The target is thioredoxin.

Target sequence: MVVKELTSKTDFDHAIQADKLVVIDFYATWCGPCRMISPYLEELSSDATLNEKGVLFYKVDVDKLADVAQEVGITAMPTFICYRKGKKVEELVGASKDRLKHMIEKNA

Starting binder sequence: HEEEEEEEEEALLSEEEYRDFIRGSRRKARKLFRELKNGDDSSLREAIAWAQSQIRHVERLLEQNDDPDVREDLEEALSEFYFLIFLLEKKLAN

All structures here are computed, and every effect on binding is an estimate that no experiment has tested.

## Round 1: Ser79

Replacing the binder's serine 79 with proline is predicted to weaken binding. Ser79, in the third helix, lies against target Met77 and hydrogen-bonds to its backbone. The variant cannot be placed reliably on the target. Proline has no hydroxyl and tends to kink helices, either of which could undo this attachment.

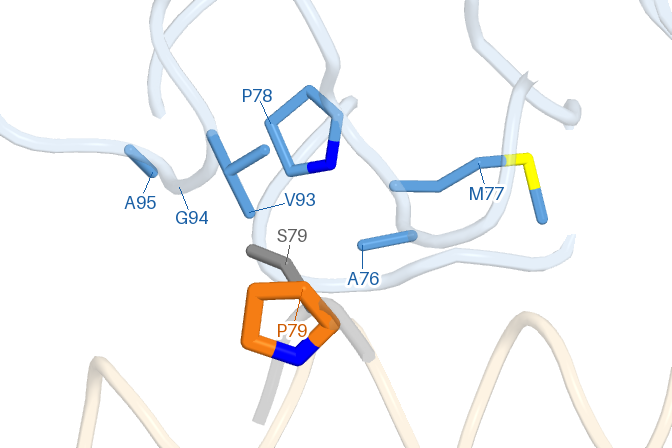
Serine 79 to proline near target Ala76, Met77 and Pro78, with the old side chain gray, the new one orange and target residues blue. Only one of the repeated predictions is pictured each time, with dashes for its possible hydrogen bonds; some don't hold up in repeat predictions, and the text doesn't count them.

## Round 2: Ser79 and Phe83

With serine 79 changed to methionine and phenylalanine 83 to valine, predicted affinity falls. Phe83, one helical turn from Ser79, covers the target loop from Ile74 to Met77. Valine offers less nonpolar surface and methionine lacks serine's hydroxyl, so either could explain the loss of a well-defined binding position.

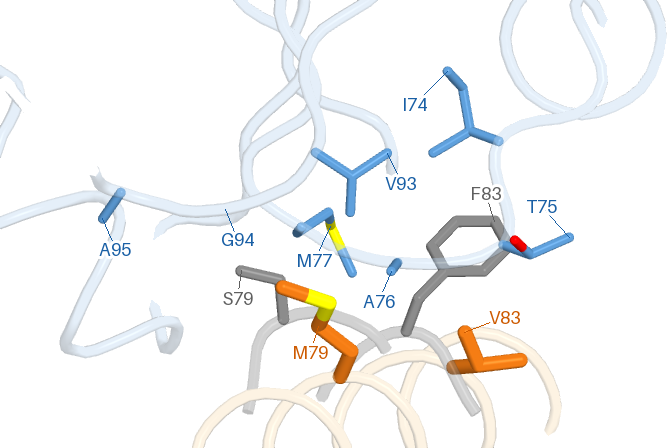
Serine 79 to methionine and phenylalanine 83 to valine, beside target Ile74 through Met77.

## Round 3: Phe86

Changing phenylalanine 86 to isoleucine is computed to be unfavorable. The ring rests against target Trp30, Val62 and Asp63, whereas the variant's placement is uncertain. In this arrangement, a shorter, branched side chain may be unable to span those residues.

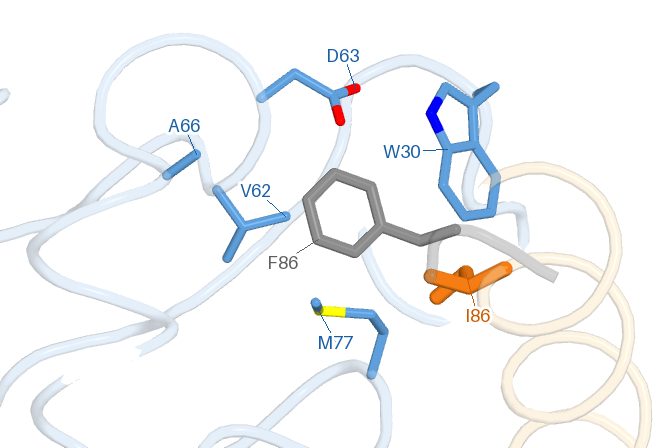
Phenylalanine 86 to isoleucine near target Trp30, Val62 and Asp63.

## Round 4: Glu76

The binder with glutamate 76 changed to aspartate is predicted to bind worse. Glu76 forms a salt bridge with target Arg99. Aspartate keeps the charge but is one carbon shorter and less suited to a helix. It may lose the bridge while offering nothing in return, though the modeled complex is too uncertain to tell.

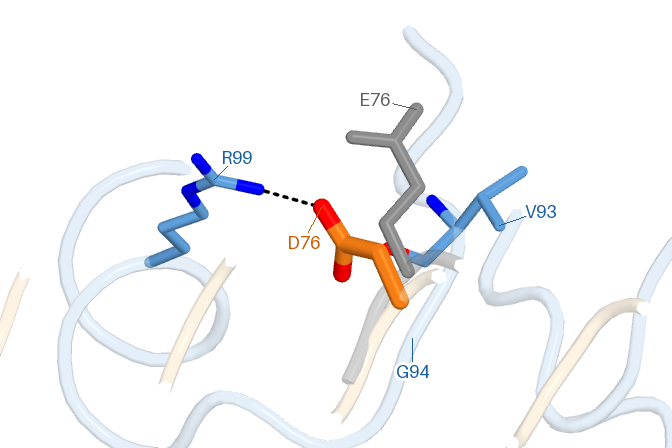
Glutamate 76 to aspartate near target Val93, Gly94 and Arg99.

## Round 5: Phe83 and Lys90

Phenylalanine 83 to asparagine, together with lysine 90 to tyrosine, lowers predicted affinity. No dependable binding arrangement emerges. Lys90 only grazes target Ala66, so trading the well-packed Phe83 ring for a small polar group is the likelier cause, but the two effects are not separated.

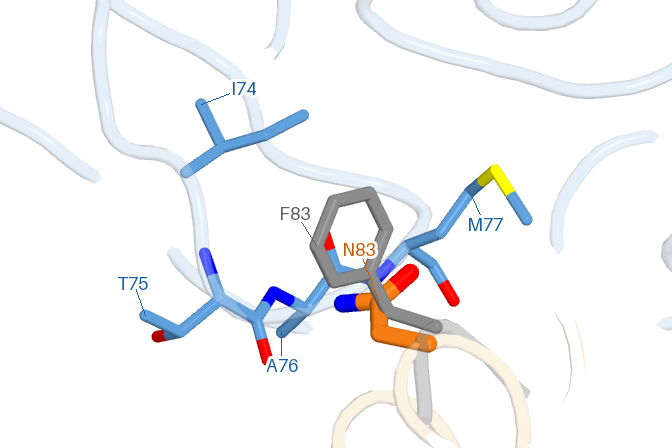
Phenylalanine 83 to asparagine, overlaid on the earlier complex beside target Ile74 through Met77.

## Round 6: Glu76

Replacing glutamate 76 with isoleucine gives a binder that is predicted to bind better. The salt bridge to target Arg99 gives way to a nonpolar contact with Val93, on a target strand, and binder Ile85 now meets target Trp30. Exposed salt bridges often contribute little because water competes for both charges, so covering a hydrophobic side chain may be worth more. With Ile76, this becomes the best design so far.

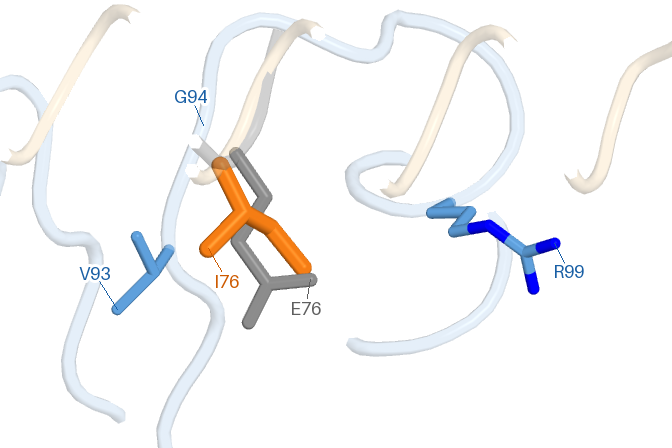
Glutamate 76 to isoleucine beside target Val93, Gly94 and Arg99.

## Round 7: Glu75

Predicted affinity falls sharply when glutamate 75 becomes tryptophan. Glu75 sits against target Ser96, and the variant has no clear position on the target. The large double ring may be hard to accommodate beside this loop in the present orientation.

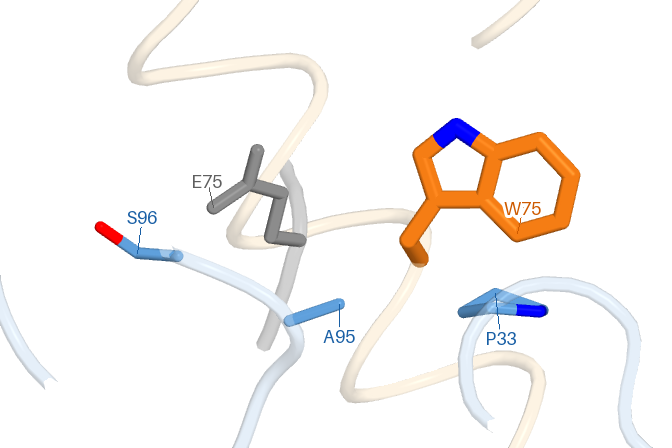
Glutamate 75 to tryptophan near target Pro33, Ala95 and Ser96.

## Round 8: Phe83

Phenylalanine 83 to methionine is computed to be strongly unfavorable. The ring's contacts with target Ile74 through Met77 give way to an unresolved interface. Since methionine is also nonpolar, this single replacement suggests that the site needs the flat, rigid shape of phenylalanine as well as its hydrophobicity.

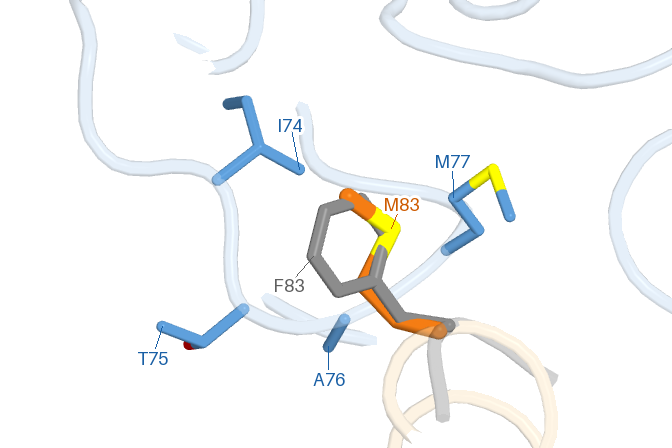
Phenylalanine 83 to methionine beside target Ile74, Thr75, Ala76 and Met77.

## Round 9: Ser79 and Ile85

A variant combining serine 79 to phenylalanine with isoleucine 85 to leucine is predicted to bind much more weakly. Ser79 fits closely against target Ala76 and Met77, while Ile85 touches Trp30. The variant finds no convincing fit. A bulky ring in place of the serine seems more disruptive than swapping two nonpolar isomers, although both could contribute.

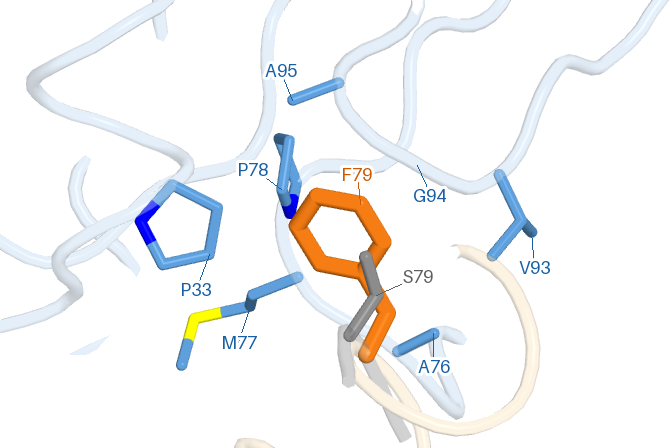
Serine 79 to phenylalanine, overlaid on the earlier complex near target Ala76, Met77 and Pro78.

## Round 10: Glu72 and Phe86

Changing glutamate 72 to asparagine and phenylalanine 86 to leucine leaves predicted affinity about the same. Asn72 loses glutamate's salt bridge to target Arg99 and only brushes Pro33. Leu86 keeps the contact with target Asp63, but not those with Trp30 and Val62.

The binder also shifts. Its Phe33 and Glu80 reach target Thr75, and its Glu75 replaces Leu78 against target Pro33, while Ser79 loses its contact with Ala76 and its backbone-to-backbone bond with Met77. Gains and losses may roughly cancel. Neither replacement is kept.

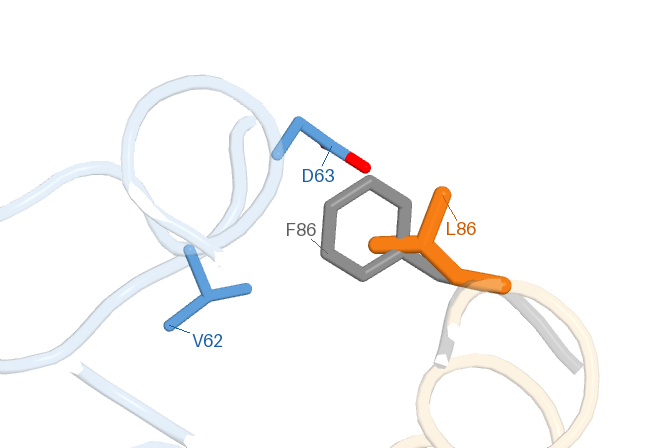
Phenylalanine 86 to leucine near target Val62 and Asp63, with the earlier binder overlaid on the new complex.

## Round 11: Glu75

Glutamate 75 to arginine is predicted to bind worse. Glutamate's contact with target Ser96 has no reliable counterpart in the variant. Arginine reverses the charge and, like tryptophan, adds bulk, but the contacts do not reveal which matters.

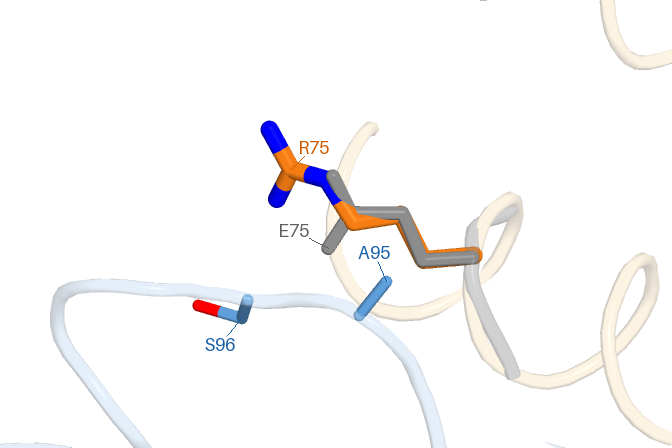
Glutamate 75 to arginine near target Ala95 and Ser96.

## Round 12: Ser79

When serine 79 becomes isoleucine, predicted affinity drops steeply. The variant no longer settles into a definite position. Isoleucine cannot make a side-chain hydrogen bond to the backbone of target Met77, and its branching may push the helix away. Like proline, it points to a need for a small polar residue here.

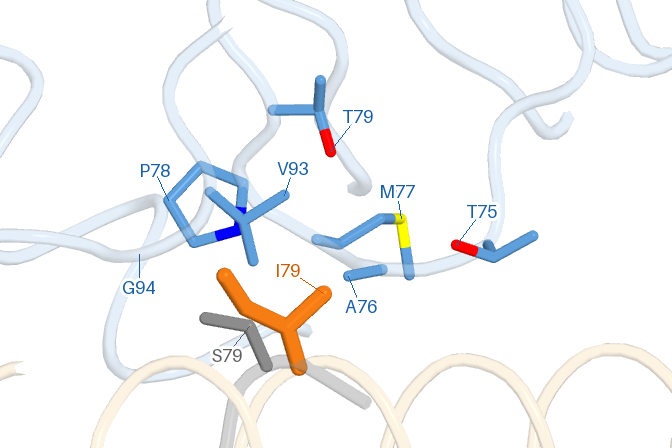
Serine 79 to isoleucine, overlaid on the earlier complex near target Ala76, Met77 and Pro78.

## Round 13: Ser79 and Phe83

Serine 79 to alanine with phenylalanine 83 to histidine is computed to be highly unfavorable. Both positions face the target loop around Met77, and the variant's hold on it is undefined. Alanine stays small but lacks the hydroxyl, while histidine keeps a ring but is smaller and more polar. Either change could account for the result.

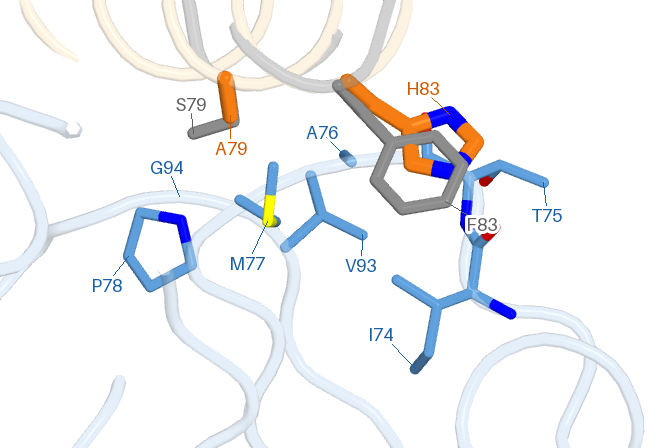
Serine 79 to alanine and phenylalanine 83 to histidine, near target Ile74 through Pro78.

## Round 14: Tyr82

With tyrosine 82 replaced by lysine, the binder is predicted to bind much more tightly. Tyr82 lies against target Trp30, Cys31 and Pro33. Lys82 touches only Trp30, whose ring can suit both lysine's carbon chain and its positive charge.

The binder moves as well. Its Phe33, in the first helix, meets target Thr75, its Glu75 reaches Pro33, and its Ile76 adds Gly94. Contacts from Glu72 to target Arg99, Leu78 to Pro33 and Ser79 to Ala76 are lost. Removing the tyrosine ring may let the helix seat better, though a similar shift brought no predicted gain in round 10, so the contacts explain this only partly. The best design so far now carries Ile76 and Lys82.

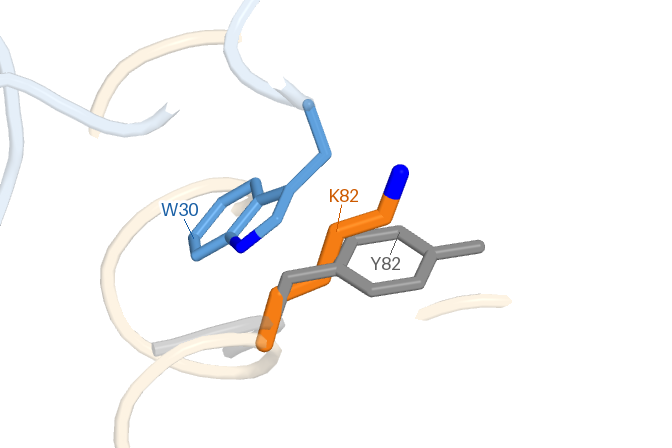
Tyrosine 82 to lysine beside target Trp30, with the earlier binder overlaid on the new complex.

## Round 15: Phe86

Phenylalanine 86 to isoleucine, tried in this new background, makes little difference to predicted binding. Phe86 now contacts only target Asp63, and Ile86 exchanges that for Trp30. The same replacement was computed to be unfavorable in round 3, when the ring reached further across the target, which suggests that a residue's value depends on how the binder sits. Phe86 stays.

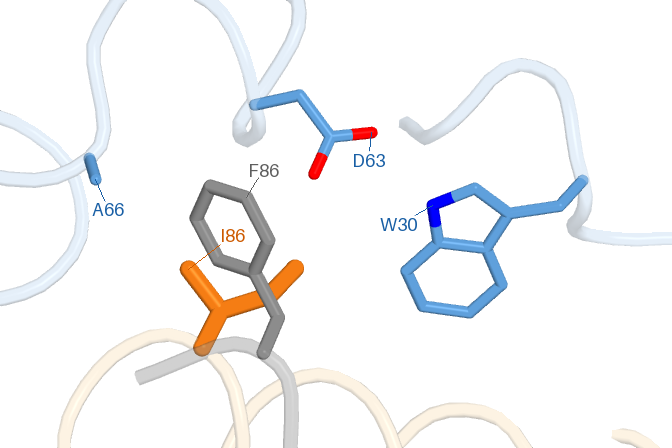
Phenylalanine 86 to isoleucine near target Trp30, Asp63 and Ala66.

## Round 16: Leu87

Replacing leucine 87 with asparagine is predicted to weaken binding greatly. Leu87 rests on Gln70, in a target helix, whereas Asn87 makes no lasting contact with the target. A new contact between binder Arg30 and target Thr75 does not compensate. Leucine probably covers the nonpolar part of the glutamine and also supports the binder's helix better than asparagine does.

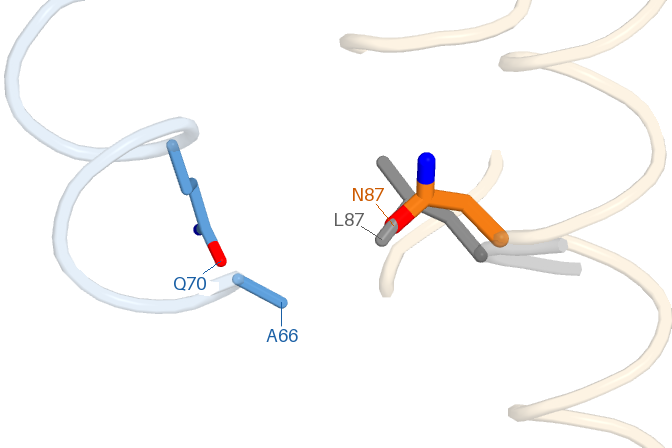
Leucine 87 to asparagine near target Ala66 and Gln70.

## Round 17: Glu75 and Lys90

Predicted affinity rises with glutamate 75 changed to phenylalanine and lysine 90 to arginine. Phe75 keeps the contact with target Pro33, and aromatic rings generally stack well on proline. The tryptophan and arginine tried here came before the shift, when this position faced target Ser96.

Where Lys90 merely skims target Ala66, Arg90 forms a salt bridge with Asp67 and a hydrogen bond with Gln70, as its broad guanidinium group can engage several partners. Neither replacement is tested alone, so the credit cannot be divided. Both join the best design so far.

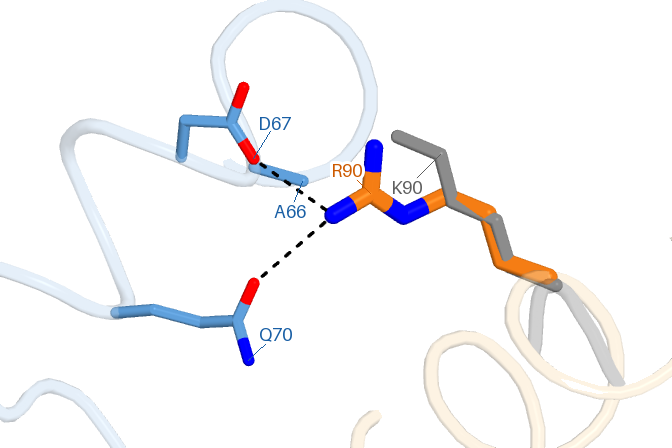
Lysine 90 to arginine near target Ala66, Asp67 and Gln70.

## Round 18: Lys28 and Phe83

Lysine 28 to leucine with phenylalanine 83 to tryptophan is predicted to bind far worse. Lys28, in the first helix, has no regular contact with the target, while Phe83 now nestles among target Trp30, Val62, Ala69, Thr75 and Met77. The variant cannot be positioned with any certainty. Tryptophan is probably too large for this site, although an effect of Leu28 on the binder's fold cannot be excluded.

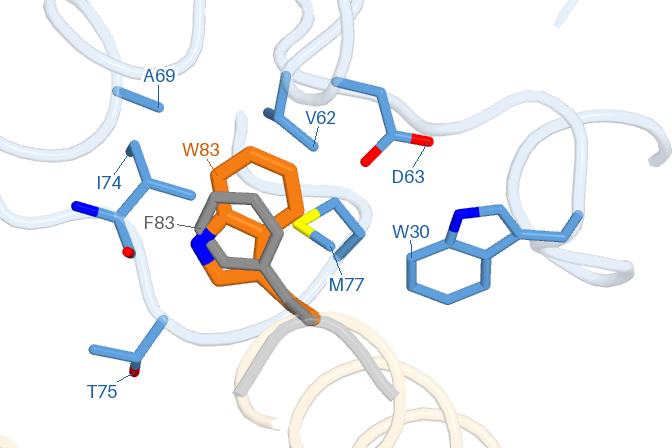
Phenylalanine 83 to tryptophan, overlaid on the earlier complex among target Trp30, Val62, Ala69, Thr75 and Met77.

## The final design

The best design overall comes from round 17 and carries Phe75, Ile76, Lys82 and Arg90. It is predicted to bind far better than the starting binder, with a confidently modeled interface.

Final binder sequence: HEEEEEEEEEALLSEEEYRDFIRGSRRKARKLFRELKNGDDSSLREAIAWAQSQIRHVERLLEQNDDPDVREDLFIALSEFKFLIFLLERKLAN

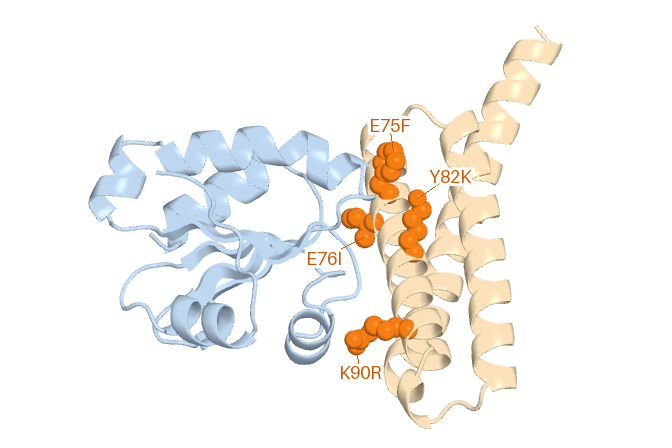
The whole final complex, with the target pale blue, the binder pale orange and the side chains that differ from the start as orange spheres.

## What this target wants from a binder

The predictions favor a helix anchored on the target loop around Met77. Binder position 79 suits serine, which is small and hydrogen-bonds to that loop's backbone. Position 83 suits phenylalanine, which fills the largely nonpolar site between target Trp30 and Met77. Every variant that alters either residue is predicted to bind worse, although many carry a second replacement.

Around this core, the predictions favor isoleucine at binder position 76 against target Val93 and Gly94, lysine over tyrosine at 82 beside Trp30, and leucine at 87 against Gln70. Phenylalanine at 75 on target Pro33 and arginine at 90 by Asp67 and Gln70 are favored as a pair. Binder Phe33 and Glu80 add contacts to target Thr75, and Glu72 bonds to the backbone of Ala95, though their separate worth is unknown. Position 86 tolerates a smaller nonpolar residue once the binder has shifted.

The predictions argue against proline or bulk at 79, a flexible, polar or differently sized substitute at 83, and a short polar side chain at 76 or 87. They also disfavor tryptophan or arginine at 75, at least while that position faces target Ser96.